The target was holo-[acyl-carrier-protein] synthase from a Candidatus Calescamantes bacterium.

Target sequence: MMVKGVGIDIIRISRVEKVYSTHGERFLKRVFSDEEIRYILRSEAKFLERVASTFSAKEAVFKTIGMKRPIIFREIEIIRKPFPSVRIYGHTKDEALRKGIHQIFVSISHDGDLCITIAIAVG

Starting binder sequence: EEKKEIEEDKYFYTREEAEEFIEKVVENADGDVEVTIMSDERMLFAMIDVYDPEGKRVYSILVVFNNN

Computed backbone of the complex, before any changes:
């Protein structure tokens, strides 16, 4: 296996909070799968952190693929249980396969208002 | 109650096109518009809720730009 791409993303939780405070659950449903939403909702204390980190993880994964068109958020699914993993669907999956990407790893961290994600695509 | 708004996802290759689209939505709206933009040097993510003059939400628009 060889590294095919590396992506990093950093996001402020407060920016995500602003989108959520305005648009509510409609924001979540436009960006996240049902499974992702279930994970996000399991803790009120960590809700915004989980929204932000899941959003940032999708951006990091997107950057590893190097597509010319913008991200389609629901085509990149971040699974947290039993451990962090990535599922890719649709046109995003087709492009990843075309570039020889067969698996993408993510690592997510946060400190205060900042969430950071690194993604590594391998093939 | 059923929600009957129209949802649209708009994807743009350039930031300028995304910003122009948002501006046109605001300019052409008959009622209120709520816009939230999350952006940095490489991306723009926006949600736009468009209301009619009676205050009913008629459009919910997602706008996405990435510079990859």
């Amino acid at each position: 296996m060889m590294v095919k791409g590396v992506g990093i993303d950093i996001i402020r939780i407060s920016r995500v909070e602003k989108v959520y405070s305005t648009h509510g659950e409609r924001f979540l449903k436009r960006v996240f799968s049902d499974e992702e939403i279930r994970y996000i909702l399991r803790s009120e204390a960590k809700f915004l952190e989980r929204v932000a980190s899941t959003f940032s993880a999708k951006e990091a994964v997107f950057k590893t693929i190097g597509m010319k068109r913008p991200i389609i958020f629901r085509e990149i699914e971040i699974i947290r249980k039993p451990f962090p993993s990535v599922r890719i669907y649709g046109h995003t999956k087709d492009e990843a396969l075309r570039k020889g990407i067969h698996q993408i790893f993510v690592s997510i961290s946060h400190d205060g208002d900042l969430c950071i994600t690194i993604a590594i695509a391998v093939g | 109650e059923e929600k009957k708004e129209i949802e649209e996802d708009k994807y743009f290759y350039t930031r300028e096109e995304a910003e122009e689209f948002i501006e046109k939505v605001v300019e052409n709206a008959d009622g209120d518009v709520e816009v939230t933009i999350m952006s940095d040097e490489r991306m723009l993510f926006a949600m736009i809720d468009v209301y009619d003059p009676e205050g009913k939400r008629v459009y919910s628009i997602l706008v996405v730009f990435n510079n990859n």

All structures and binding effects described here were computed, not measured.

In round 1, the predicted grip of the E19K+M43F+S60D variant on the target loosened, so the starting binder remained the reference. On binder strand 4, D60 replaced serine's side-chain hydrogen bond to target R30 with salt bridges to target R26 and R30. Binder F43 kept methionine's packing on target F55 and reached E59, while helix position 19 made no steady contact either way. These apparent gains did not explain the decline.

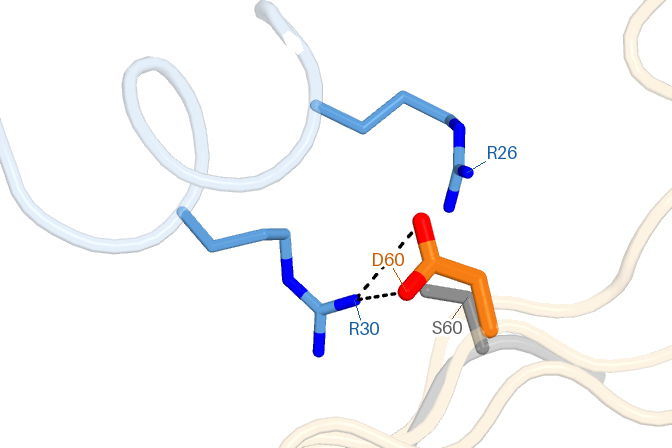
S60D beside target R26 and R30, with the old side chain gray, the new one orange and target residues blue. Here and below, any dashes link polar atoms that lie close in one sampled model; the text counts only contacts that most of the models share.

The modelled effect of E8K+L62A in round 2 was detrimental. Binder position 8, on strand 1, kept its hydrogen bond to target R30, made through the backbone, and position 62, on strand 4, still only grazed that arginine. Lysine may have brought unwelcome positive charge near R30, or alanine may have removed useful bulk.

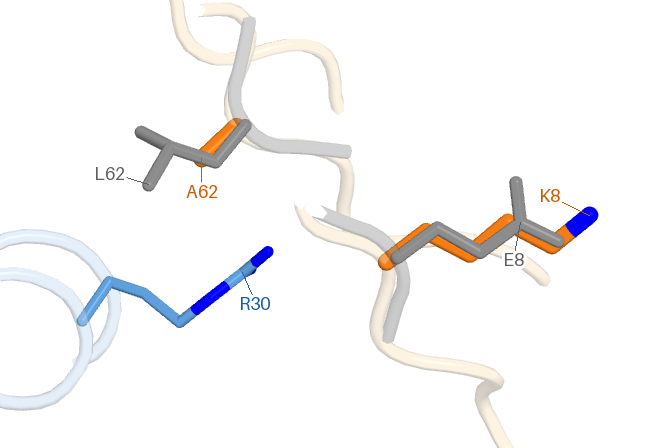
E8K+L62A beside target R30.

Round 3 tested F12I+N68Q, and predicted binding worsened sharply. The binder's terminal N68 had rested on target F62 and G66 and hydrogen-bonded to the M67 backbone; the longer glutamine merely brushed them. Binder N66 also lost its bond to the target I71 backbone. Position 12 stayed marginal to target P70, so disruption around the binder's tail was a plausible cause.

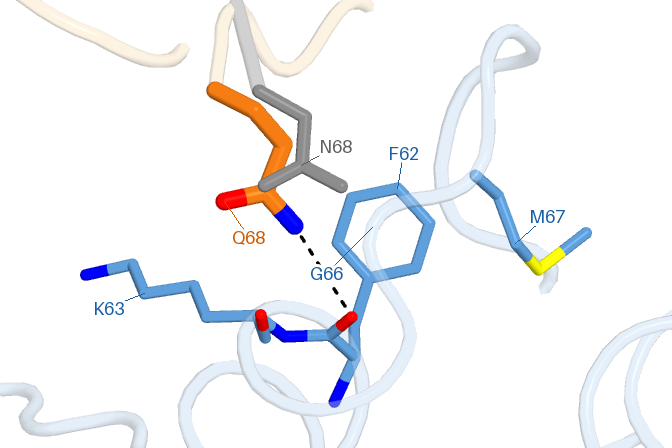
N68Q beside target F62, K63, G66 and M67.

In round 4, D9N+Y11F+F45Y rendered the modelled binder less sticky. Binder N9 reduced a salt bridge with target R30 to a hydrogen bond, while F11 preserved packing on target P70 and I72. On strand 3, binder F45 had nestled among target F27, V31, F55 and F73. Tyrosine hydrogen-bonded to target E59 but left F27 and V31, suggesting that its hydroxyl drew the ring away from part of this hydrophobic patch.

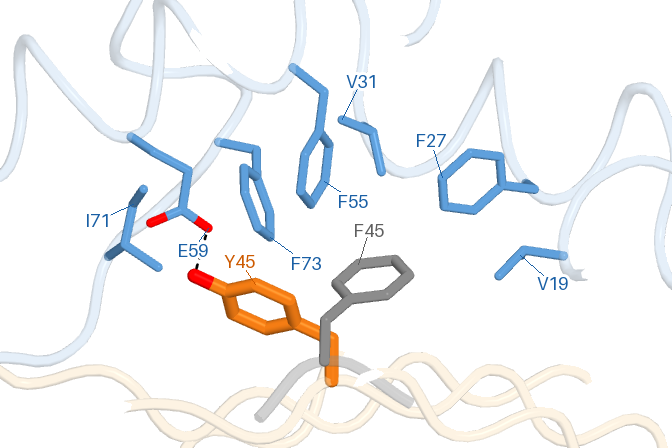
F45Y amid target V19, F27, V31, F55, E59, I71 and F73.

The predicted grip of the R57L+S60D variant in round 5 neither tightened nor loosened appreciably. Leucine in the binder loop kept arginine's packing on target R26 without the like charge, and binder D60 formed a salt bridge with target R30. Although both changes looked electrostatically sensible, the reference stayed unchanged.

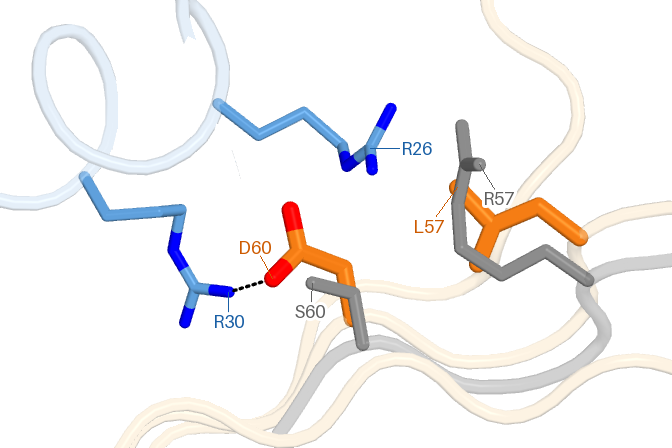
R57L+S60D beside target R26 and R30.

The computed effect of T36H+D40Y+L62Y in round 6 was strongly detrimental, and the binder could not be placed with confidence. On strand 2, binder T36 had packed against target K18 and V19 and hydrogen-bonded to H23, whereas binder D40 and L62 had been peripheral. Three new rings may have crowded the interface, but without a reliable structure this remained conjecture.

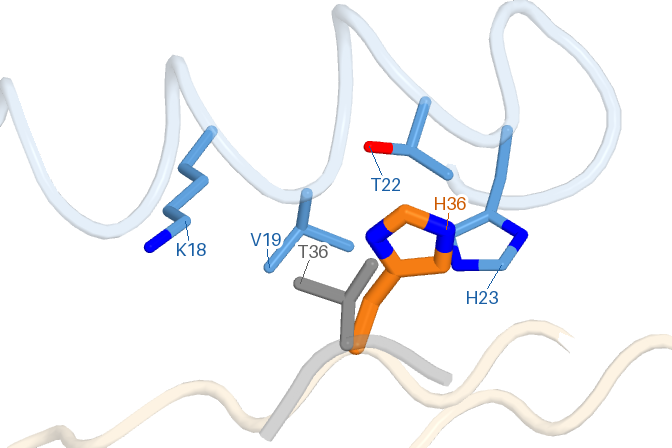
T36H beside target K18, V19, T22 and H23, with the variant laid onto the reference's pose.

With E8A+N66H in round 7, predicted binding worsened. Binder A8 retained the backbone bond to target R30. On strand 4, histidine still packed on target F62 and I71 but lacked asparagine's hydrogen bonds to target E59 and the I71 backbone. The ring may have fitted poorly there, although the lost charge at binder position 8 could also have mattered.

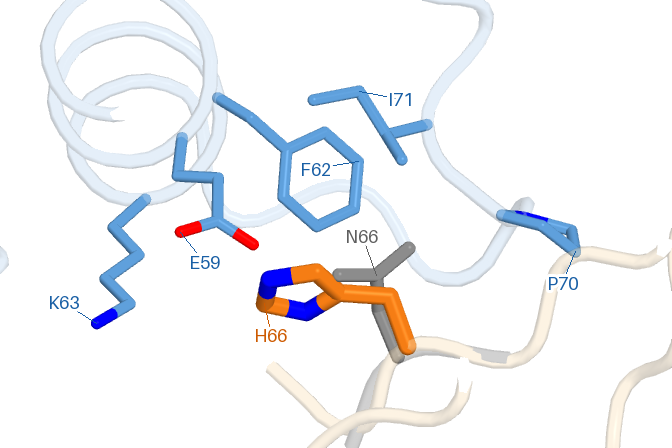
N66H beside target E59, F62, K63, P70 and I71.

In round 8, M38A+R57S+L62F rendered the modelled binder much less sticky, leaving its position on the target uncertain. Binder M38 had extended from strand 2 across target R15, V16, V19 and F55, a hydrophobic reach that alanine could not match. That was a plausible cost, though inseparable from the shortening of binder R57 beside target R26 and the new ring at binder position 62.

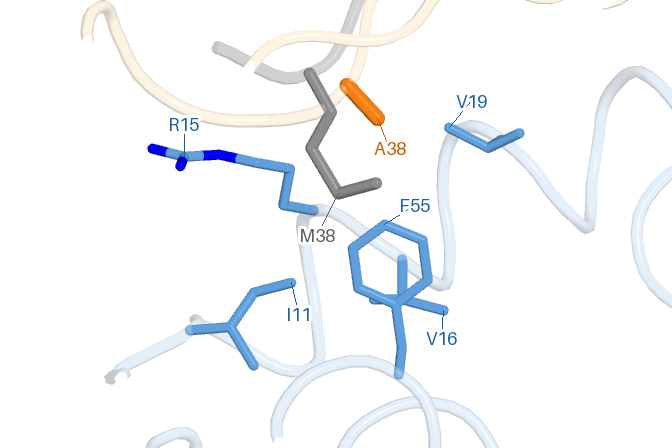
M38A beside target I11, R15, V16, V19 and F55.

The predicted grip of the I61E+L62E variant in round 9 loosened greatly, again without a trustworthy binding arrangement. Both original binder residues had only skimmed target R30. Glutamate might seem a natural partner for arginine, but adjacent charges replacing hydrophobic residues may have destabilized strand 4.

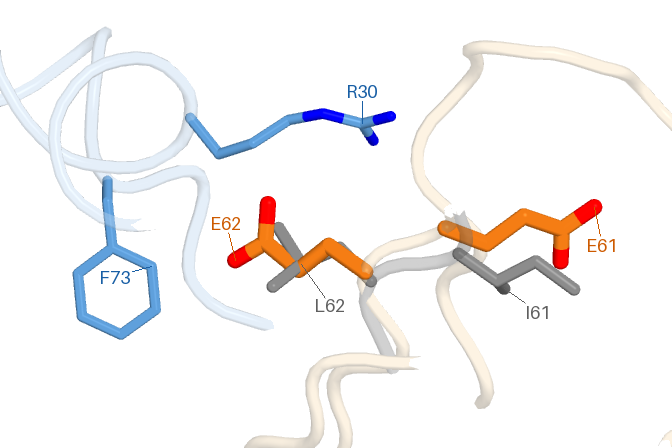
I61E+L62E near target R30 and F73.

The modelled effect of E8Q+N66R in round 10 was detrimental. Binder Q8 kept the backbone bond to target R30. Binder R66 formed salt bridges with target D9 and E59, but approached the like-charged target K63 and lost asparagine's bond to the target I71 backbone. Those costs, or the neutralized position 8, may have outweighed the new pairings.

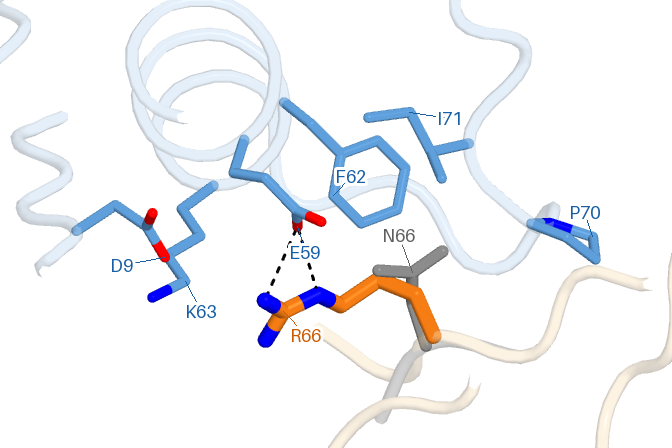
N66R beside target D9, E59, F62, K63, P70 and I71.

Round 11 introduced E7I+V35L, and predicted binding improved, making this variant the reference. Binder I7 packed on target R30 as glutamate had, and binder L35 came into faint contact with target H23. Such small changes did not explain the gain, although isoleucine's preference for strands may have helped.

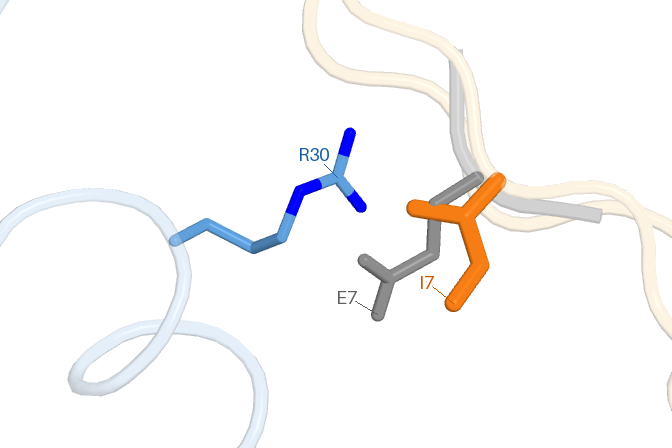
E7I beside target R30.

In round 12, D9E+E19K rendered the modelled binder far less sticky. Binder E9 preserved the salt bridge to target R30, and K19 remained away from the interface. However, binder I7 lost its packing on R30, and binder N66 its bond to target E59. The longer acid may have shifted the binder, though the charge reversal in its helix could have contributed.

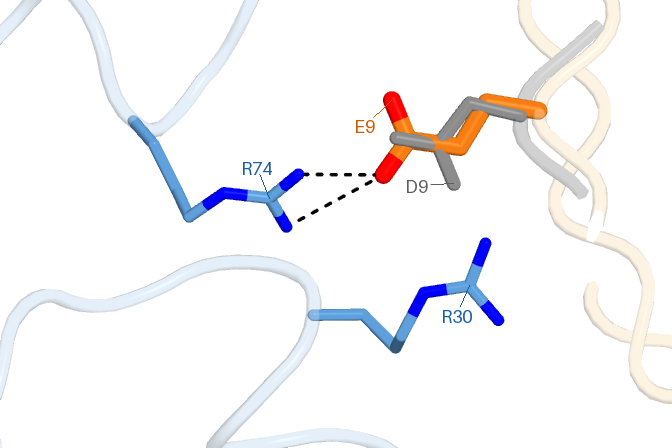
D9E near target R30 and R74.

The predicted grip of the S60D+L62M variant in round 13 tightened, and it became the reference. Binder D60 turned serine's hydrogen bonds with target R26 and R30 into salt bridges, while flexible M62 settled against R30, which leucine had only grazed. Because S60D had brought no gain in rounds 1 and 5, the benefit probably depended on methionine or on the surrounding sequence.

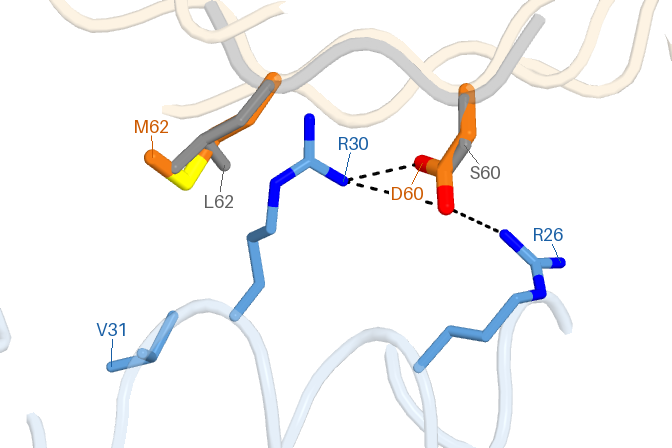
S60D+L62M beside target R26, R30 and V31.

The computed effect of Y13D+T36V+F65W in round 14 was detrimental. Binder loop residue Y13 had lain against target K68 and R69, where aspartate made no lasting contact despite its complementary charge. Binder V36 preserved threonine's packing but had no hydroxyl to bond with target H23. Either loss could have mattered; binder position 65 remained marginal to target P70.

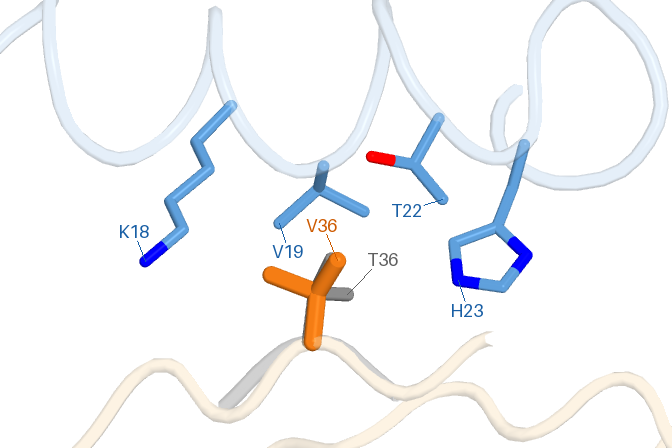
T36V beside target K18, V19, T22 and H23.

With D30E+N66S in round 15, predicted binding held roughly level, and the reference was kept. Binder loop position 30 made no steady contact before or after. Binder S66 gave up the hydrogen bond to target E59 and some packing, yet still touched target F62 and bonded to the I71 backbone. This suggested that the backbone bond, which histidine and arginine had both lost, was the more useful one.

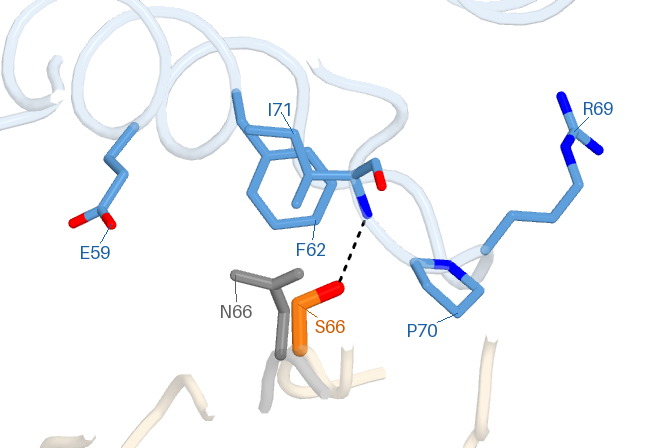
N66S beside target E59, F62, R69, P70 and I71.

In round 16, Y11M+M47I rendered the modelled binder much less sticky. Binder M11 still packed on target P70 and I72, and binder I47, on strand 3, still met target H23 and F27. The contacts left the decline unexplained, though losing a flat ring or introducing a branched side chain might have spoiled the fit.

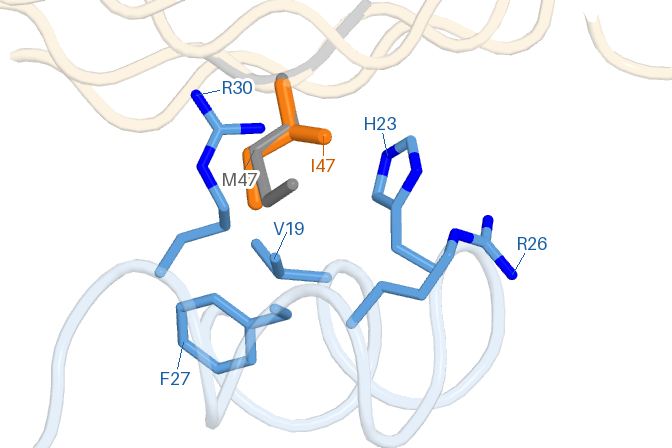
M47I beside target V19, H23, R26, F27 and R30.

The predicted grip of the D9E+F65K variant in round 17 loosened greatly. Binder E9 again kept the salt bridge to target R30, but K65 lost phenylalanine's light contact with target P70, and binder V64 and N66 also slipped off that proline. A second steep decline involving D9E cast suspicion on the longer acid, although it was never tested alone.

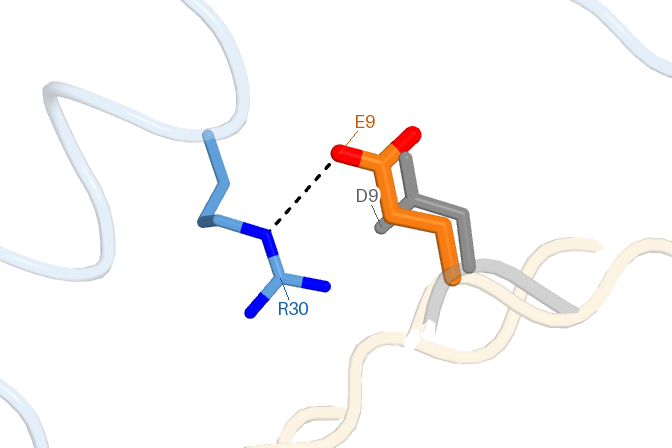
D9E beside target R30.

The modelled effect of E34H+D40K+N66S in round 18 was favorable, and this variant became the reference. On strand 2, binder D40 had sat near the like-charged target D9; lysine instead formed salt bridges with target D9 and E59 and hydrogen-bonded to the I10 backbone. Binder H34, like glutamate, only brushed target T22 and H23, and binder S66 behaved as in its earlier, neutral round. The charge reversal at position 40 was therefore the likeliest, though unisolated, source of the gain.

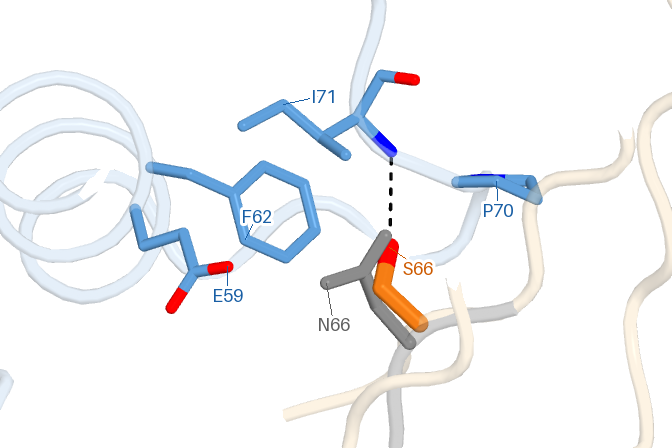
N66S beside target E59, F62, P70 and I71.

This last reference was the best design overall, carrying E7I+E34H+V35L+D40K+S60D+L62M+N66S. Its interface was modelled with confidence, and its predicted binding was far better than that of the starting binder.

Final binder sequence: EEKKEIIEDKYFYTREEAEEFIEKVVENADGDVHLTIMSKERMLFAMIDVYDPEGKRVYDIMVVFSNN

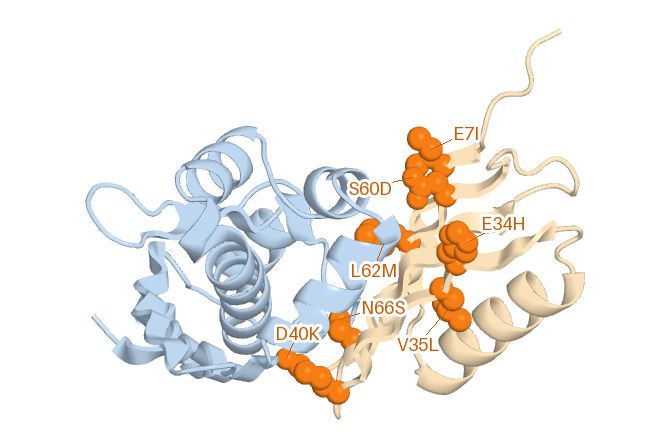
The final complex, with the target pale blue, the binder pale orange and side chains that differ from the start shown as orange spheres.

Taken together, the predictions favored a hydrophobic center on the binder: M38 against target V16, V19 and F55, F45 among target F27, V31, F55 and F73, and M47 against target H23 and F27. Around it they favored matched charges, with binder aspartates at 9, 49 and 60 facing the target's R26 and R30 patch, a flexible methionine at 62 alongside, and lysine at 40 facing target D9 and E59. Small polar binder residues suited the hydrogen-bonding sites: T36 for target H23, serine or asparagine at 66 for the target I71 backbone, and N68 for the target M67 backbone. Binder tyrosines 11 and 13 covered the target loop around P70.

Since substitutions were always tested in groups, the cautions were provisional. The predictions disfavored variants that lengthened binder D9 or N68, removed the charge of E8, truncated M38, added a hydroxyl to F45, placed a bulky residue at 36 or 66, put a ring at 62, or introduced charges at 61, 62 or 65. New salt bridges were not enough in themselves, and appeared most useful where the surrounding packing and backbone hydrogen bonds largely survived.